Scientist: The surface this binder covers is mostly helical, a strip of leucines and aromatic rings with charged residues around it. It belongs to a DUF721 domain-containing protein from Flavobacteriia.

The target sequence is: MSRRPQLQSLQDALSTLTDRFKDKPAYQLALVKNAWQATLGEAATQKVHKFSMHEGVLHVHLQSDSLRHELSLQRSRLLVALNEALEGAVVLEELALH

The starting design, a 65-residue minibinder, is: SELEELEDALAEAKEFKKRYIELKAIYENQKTPDREALEALAKFINKLSKFMGYVKEEIAKLRAQ

In silico complex, binder last:
């Protein structure tokens, strides 16, 4: 181990733990839920009834009509922000709000 | 088995987390702390903790079957 850690060498070490899980749907969904919370905060996360993912589409079922409307106006920006938070571990092609 | 894989991953993640928390404490105690190294360690420990959360959840699911 290097005496002066650098982010890249730490990321390499993390990958030795996570690589075997990276293609598992449950792991990918966990990463996406974490990115949602990091992007939108706990309050918005608590208004989600269900997350699901299929063929690059993230389906978010919201309990609040006003939140759904608000996020729909920003769908493209939200998709970009989620993909940035995911750092390439999962790539979302589309965001579906329900 | 899948449960054995998850338990092995959790054990290894716990050892990494312990090691890197100790290393972070060493860096924090230097006269002139290396802020870049501290930030990198904090990000790594956070990602490791989130991975452990996923593994613990999957273990719990399998044990409930």
């Amino acid at each position: 181990m290097s005496r002066r850690p650098q982010l890249q060498s730490l990321q390499d070490a993390l990958s030795t733990l996570t690589d075997r899980f990276k293609d598992k749907p449950a792991y990918q969904l966990a990463l996406v839920k974490n990115a949602w919370q990091a992007t939108l905060g706990e309050a918005a996360t608590q208004k989600v009834h269900k997350f699901s993912m299929h063929e690059g589409v993230l389906h978010v079922h919201l309990q609040s009509d006003s939140l759904r409307h608000e996020l729909s106006l920003q769908r493209s920006r939200l998709l970009v922000a989620l993909n940035e938070a995911l750092e390439g571990a999962v790539v979302l092609e589309e965001l579906a709000l329900h | 088995s899948e449960l054995e894989e998850l338990e092995d991953a959790l054990a290894e993640a716990k050892e990494f987390k312990k090691r890197y928390i100790e290393l972070k404490a060493i860096y924090e105690n230097q006269k002139t702390p290396d802020r870049e190294a501290l930030e990198a360690l904090a990000k790594f420990i956070n990602k490791l903790s989130k991975f452990m959360g996923y593994v613990k959840e999957e273990i719990a699911k399998l044990r409930a079957q």

Colleague: Every structure and outcome here is predicted, and none is measured. The binder meets that strip with two helices joined by a loop.

Scientist: Binder E36, early in helix 2, forms a salt bridge with target R4. Does E36→A weaken or strengthen the association?

Colleague: It's predicted to weaken it greatly. The mutant has no reliable modelled placement, so I can only infer that the lost charge pair helps anchor it. The starting design remains the current lead.

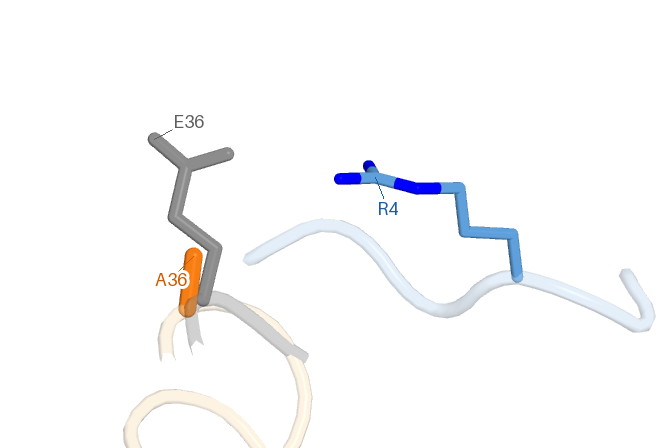
E36→A near target R4, overlaid on the earlier pose, with the old side chain gray, the new one orange and target residues blue. These views use one predicted model apiece and draw its polar contacts as dashes; some don't hold up in repeat predictions, and the text doesn't count them.

Scientist: In helix 1, binder I26 has no consistent partner, while binder Y27 touches target P5 and hydrogen-bonds to the backbone of R3. Assume I26→Y/Y27→W were introduced. Is binding predicted to drop?

Colleague: No, it's predicted to rise, and both swaps carry forward. Both new rings rest against target R3, and the tryptophan also reaches R4. The binder shifts, losing contacts with target P5 while its E5 gains a salt bridge to target K24. Broad rings may suit those arginines, but neither swap can be credited alone.

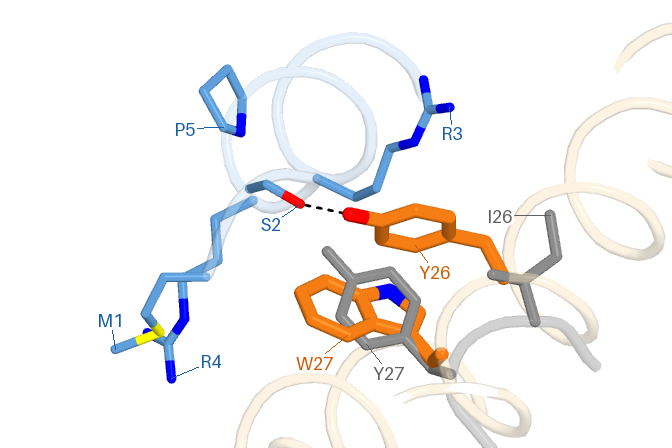
I26→Y/Y27→W beside target residues M1 through P5.

Scientist: Binder E12, in helix 1, touches target L17 and pairs with R20. Would E12→V bind weaker than the current lead, or stronger?

Colleague: Much weaker, the prediction says, with no dependable bound arrangement. Valine keeps some hydrophobic surface but cannot form a salt bridge, which probably explains the loss.

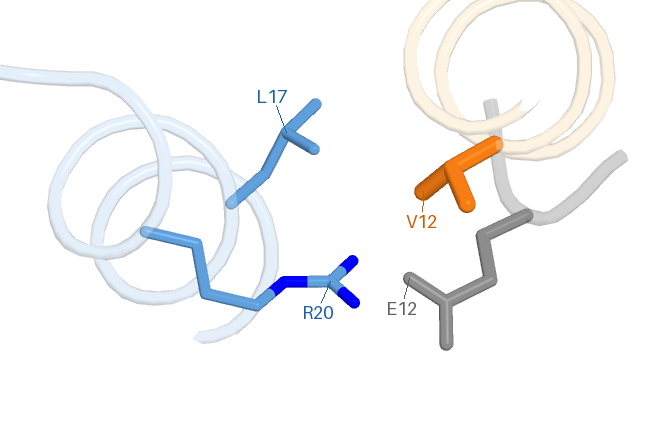
E12→V with target L17 and R20.

Scientist: Binder F16, a turn further along, lies against target A13, L14 and L17. Does binding get worse or better with F16→L?

Colleague: Better, as modelled, and this becomes the current lead. Leucine contacts target L10, A13 and L14. Binder L23 also reaches target L10, and binder Y26 hydrogen-bonds to the backbone of target M1. A smaller aliphatic side chain may let the helices settle together.

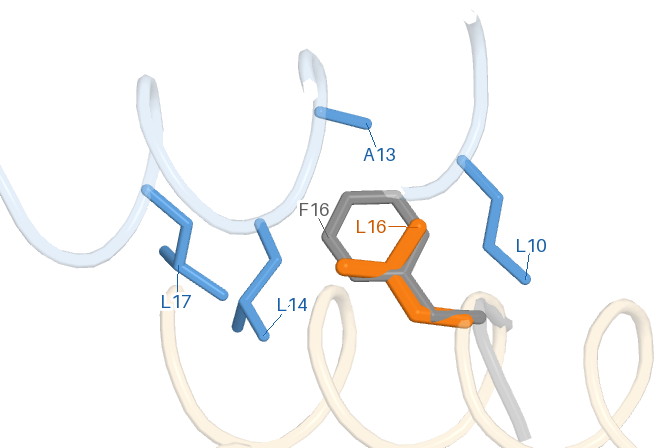
F16→L among target L10, A13, L14 and L17.

Scientist: In helix 2, binder F44 covers target L10, Q11 and L14. What happens to binding with F44→D?

Colleague: It's expected to stay about level, so F44 stays. Aspartate hydrogen-bonds to target Q11 and still touches L14, while binder Y20 picks up target L10 and L14. Those gains may offset losing the ring.

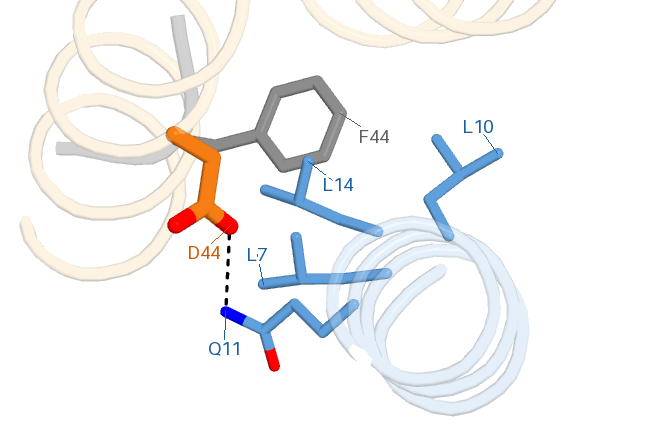
F44→D with target L7, L10, Q11 and L14.

Scientist: Binder A9, in helix 1, sits against target F21. Does A9→G weaken or strengthen the association?

Colleague: Neither, by prediction, and alanine is retained. Glycine only grazes target L17, R20 and F21, so the methyl group's contact seems to contribute little.

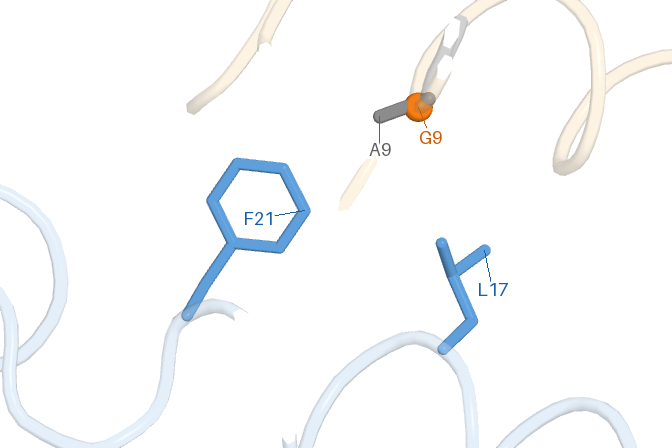
A9→G beside target L17 and F21.

Scientist: Back at binder E36, the partner of target R4, assume E36→I were introduced. Is binding predicted to drop?

Colleague: Yes, it's predicted to drop sharply. Isoleucine makes no lasting contact, and binder Y26 loses its hydrogen bond to target M1. With alanine also faring badly, the position appears to need charge more than bulk.

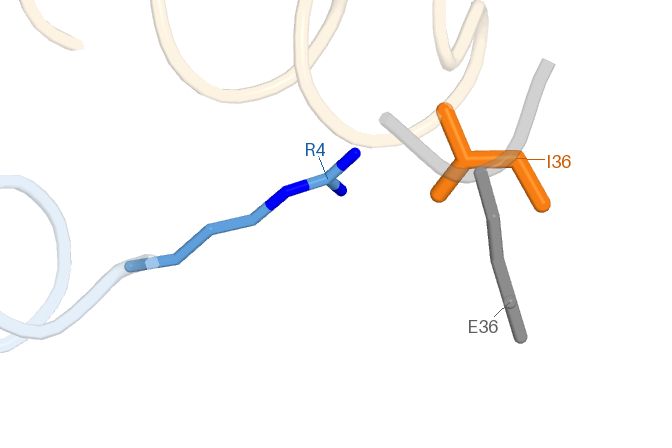
E36→I near target R4.

Scientist: Binder F51, in helix 2, nestles among target L17, T18, F21 and Y27. Would F51→Q bind weaker than the current lead, or stronger?

Colleague: Far weaker in the prediction. The binder sits differently, with glutamine hydrogen-bonding to target Y27 and touching L31. A polar amide is probably a poor substitute for a ring in that largely hydrophobic patch.

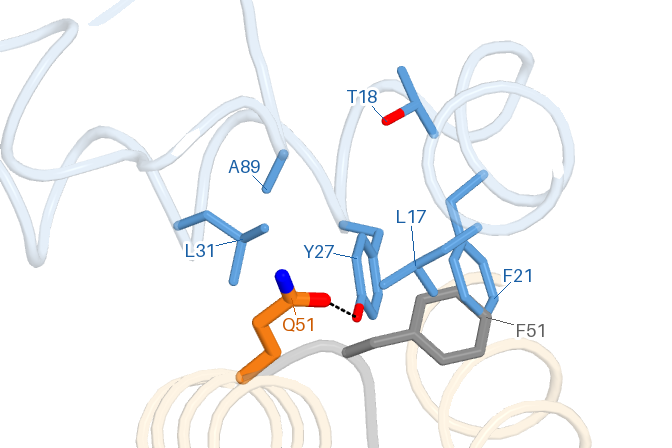
F51→Q with target L17, T18, F21, Y27 and L31.

Scientist: Its binder neighbor K50 touches target N34. Can you tell me whether binding gets worse or better with K50→V?

Colleague: Predicted binding gets better, making this mutant the current lead. Valine keeps target N34 and adds A30 and L31. Covering those nonpolar side chains plausibly outweighs losses elsewhere, including binder E5's salt bridge to target K24.

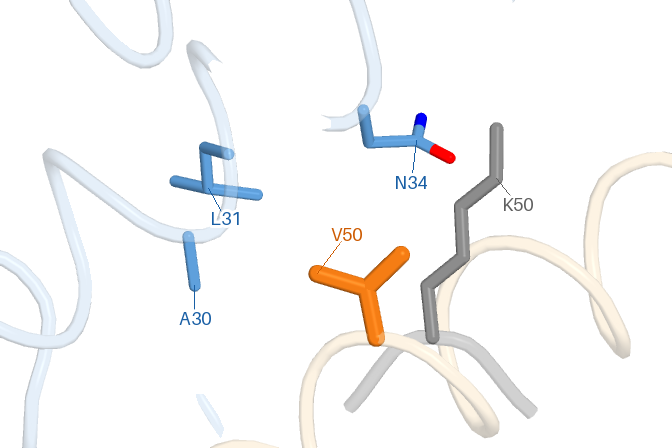
K50→V facing target A30, L31 and N34.

Scientist: With binder V50 now against target A30, L31 and N34, what happens when the binder carries V50→S?

Colleague: Computed binding deteriorates badly. Serine hydrogen-bonds to target N34 but gives up A30 and L31, which supports the idea that nonpolar packing is what counts here.

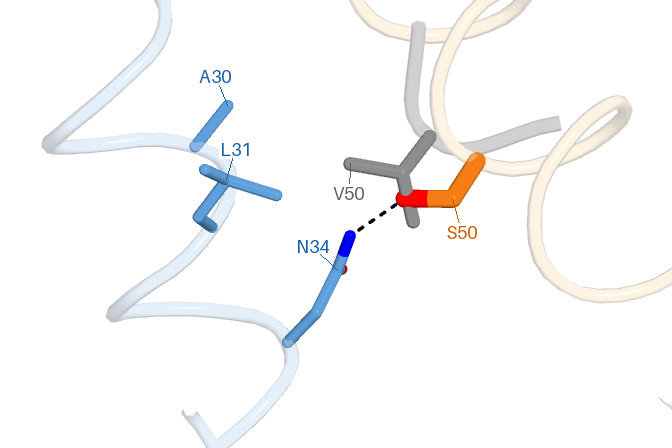
V50→S facing target A30, L31 and N34.

Scientist: Binder A9 still rests on target F21. Does A9→L weaken or strengthen the association?

Colleague: It weakens the modelled association considerably. Leucine still touches target F21, but binder E12 loses its bridge to target R20, and binder L16 loses target L10 and L14. Since glycine is tolerated, the extra bulk probably pushes helix 1 out of place.

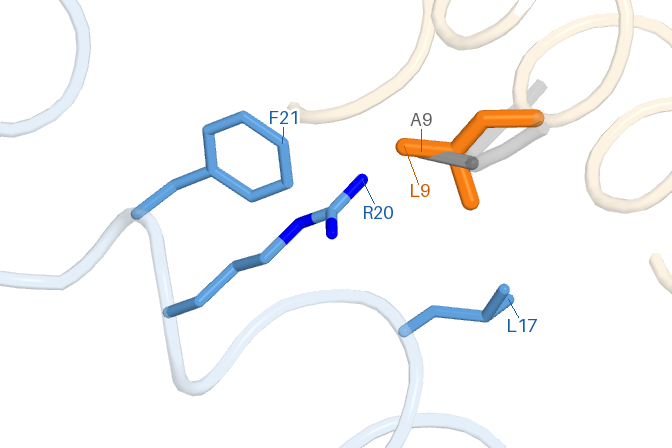
A9→L with target L17, R20 and F21.

Scientist: Assume A9→G were introduced again, trimming that contact with target F21 now that the binder has V50. Is binding predicted to drop?

Colleague: No, it's predicted to stay roughly level, and the current lead is unchanged. Glycine brushes target L17 and F21, while binder E5 regains target K24. Being small seems to be the main requirement.

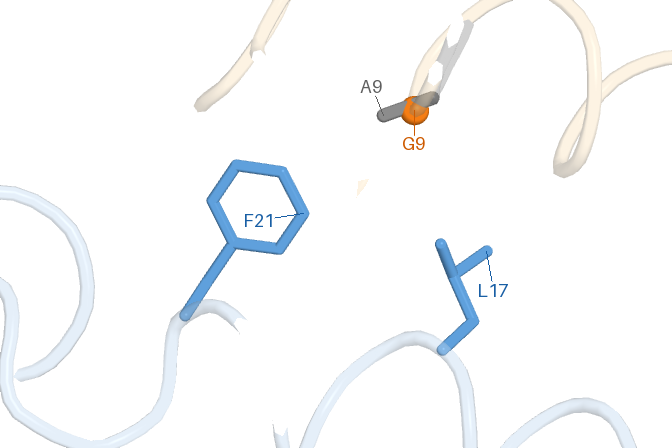
A9→G next to target L17 and F21.

Scientist: Would F51→Y, adding a hydroxyl to the binder ring among target L17, T18, F21 and Y27, bind weaker or stronger?

Colleague: Weaker, as computed. The binder takes another pose, where tyrosine keeps target F21 and Y27 but trades L17 and T18 for A26 and A30. The hydroxyl may be hard to bury in the original spot.

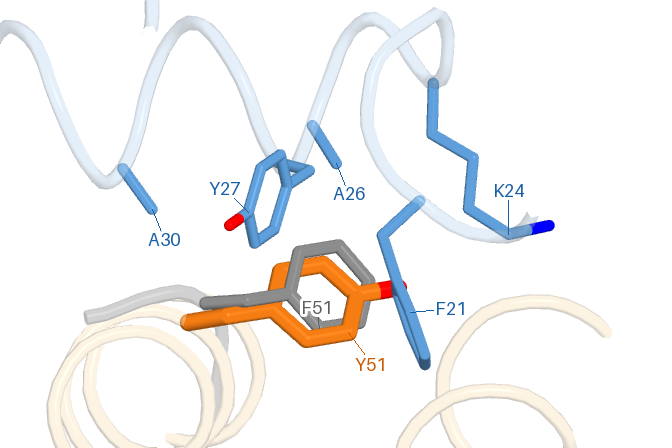
F51→Y with target F21, A26, Y27 and A30, the earlier binder overlaid on the new pose.

Scientist: Binder Y54, further along helix 2, contacts target F21, A26 and Y27. Does binding get worse or better with Y54→L?

Colleague: It's expected to get much worse. Leucine keeps target A26 and Y27 but misses F21, and the distant binder Y26 and W27 lose contacts too. The tyrosine's reach may help seat the whole binder.

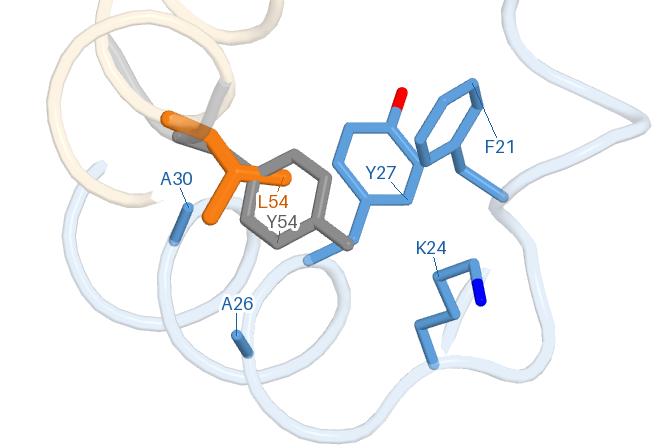
Y54→L near target F21, A26, Y27 and A30.

Scientist: In helix 2, binder E36 and K47 form salt bridges with target R4 and E87, respectively. What happens with E36→A/K47→N?

Colleague: Predicted binding deteriorates steeply. The pose changes and both bridges go, leaving alanine without a stable partner and asparagine against target Y27 and L31. E36→A alone is very costly in the starting design and might suffice here, so the share of K47→N is unknown.

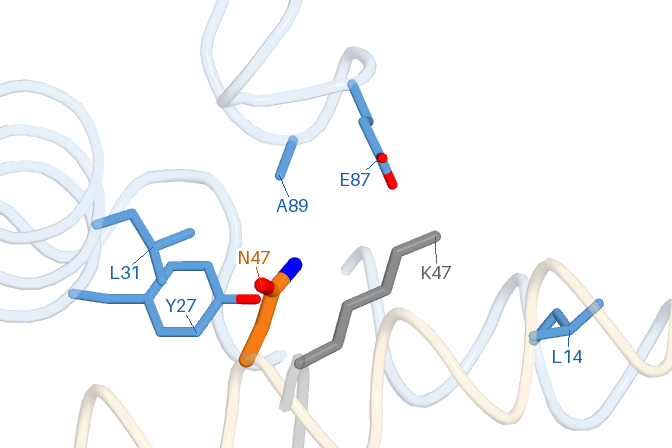
The K47→N swap with target L14, Y27, L31 and E87.

Scientist: Does F51→W, enlarging the binder ring that meets target L17, T18, F21 and Y27, weaken or strengthen the association?

Colleague: It weakens it severely in the prediction. Tryptophan touches the same residues, though binder W27 loses target R4. The contacts hardly explain so large a drop; perhaps the bigger ring strains the fit.

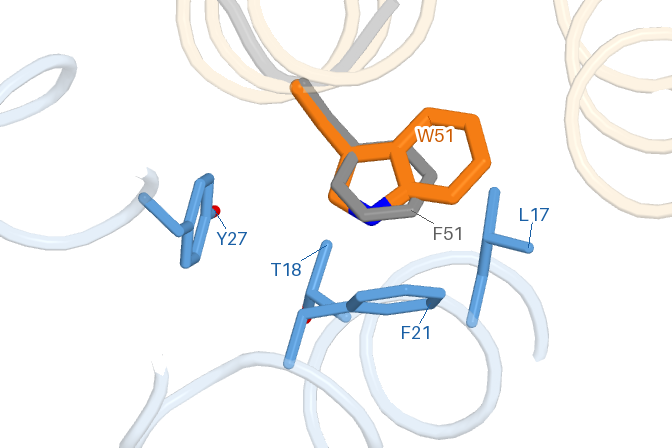
F51→W among target L17, T18, F21 and Y27.

Scientist: Binder L16 lies against target L10, A13 and L14. Assume L16→I were introduced. Is binding predicted to drop?

Colleague: No, it's predicted to hold about steady, and leucine stays. Isoleucine keeps only target A13, so leucine's advantage over phenylalanine may owe more to size than to particular contacts.

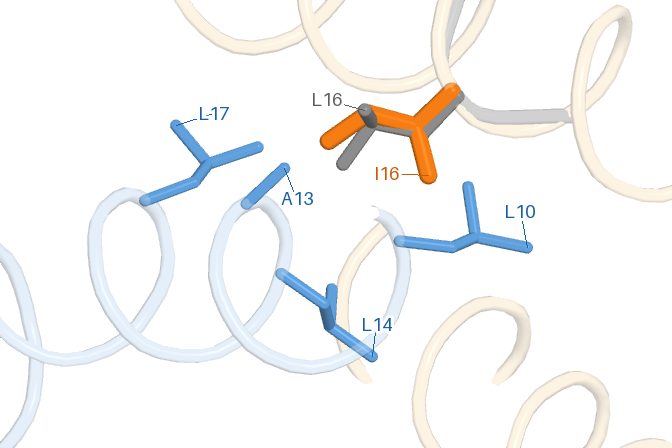
L16→I with target L10, A13, L14 and L17.

Scientist: Binder Y20, in helix 1, just skims target L10. Would Y20→K bind weaker than the current lead, or stronger?

Colleague: Weaker, by prediction. Lysine does settle against target L10, but binder L16 loses target L10 and A13, and binder E12 loses its bridge to target R20. The tyrosine may support its neighbors' positioning indirectly.

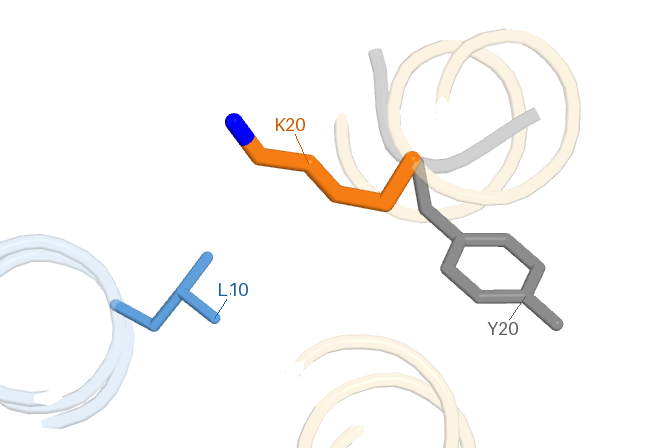
Y20→K beside target L10.

Scientist: Which design comes out best overall?

Colleague: The one carrying F16→L/I26→Y/Y27→W/K50→V. It's predicted to bind far better than the start, with a confidently modelled interface.

Its sequence is: SELEELEDALAEAKELKKRYIELKAYWENQKTPDREALEALAKFINKLSVFMGYVKEEIAKLRAQ

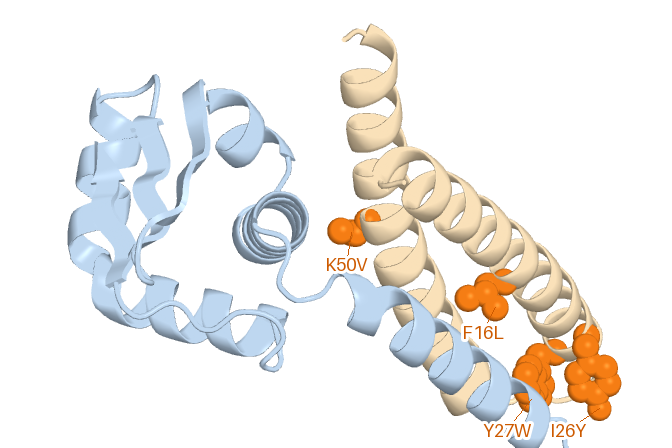
The whole final complex, with the target pale blue, the binder pale orange and side chains that differ from the start as orange spheres.

Scientist: So what does this target want from a binder?

Colleague: The predictions favor closely sized hydrophobic side chains along the strip, with acidic partners for the target's arginines. On binder helix 2, that means phenylalanine at 51 and tyrosine at 54 against target F21 and Y27, and a compact nonpolar valine at 50 against target A30 and L31. On helix 1, they favor a small residue at 9, leucine or isoleucine at 16, tyrosine over lysine at 20, and the Y26/W27 pair beside target R3 and R4. Binder E12 and E36 supply the salt bridges to target R20 and R4.

They disfavor removing either acid, crowding binder position 9, putting serine at 50, shortening 54 to leucine, or making 51 larger or more polar. Binder position 44 is more forgiving, accepting aspartate with little predicted change.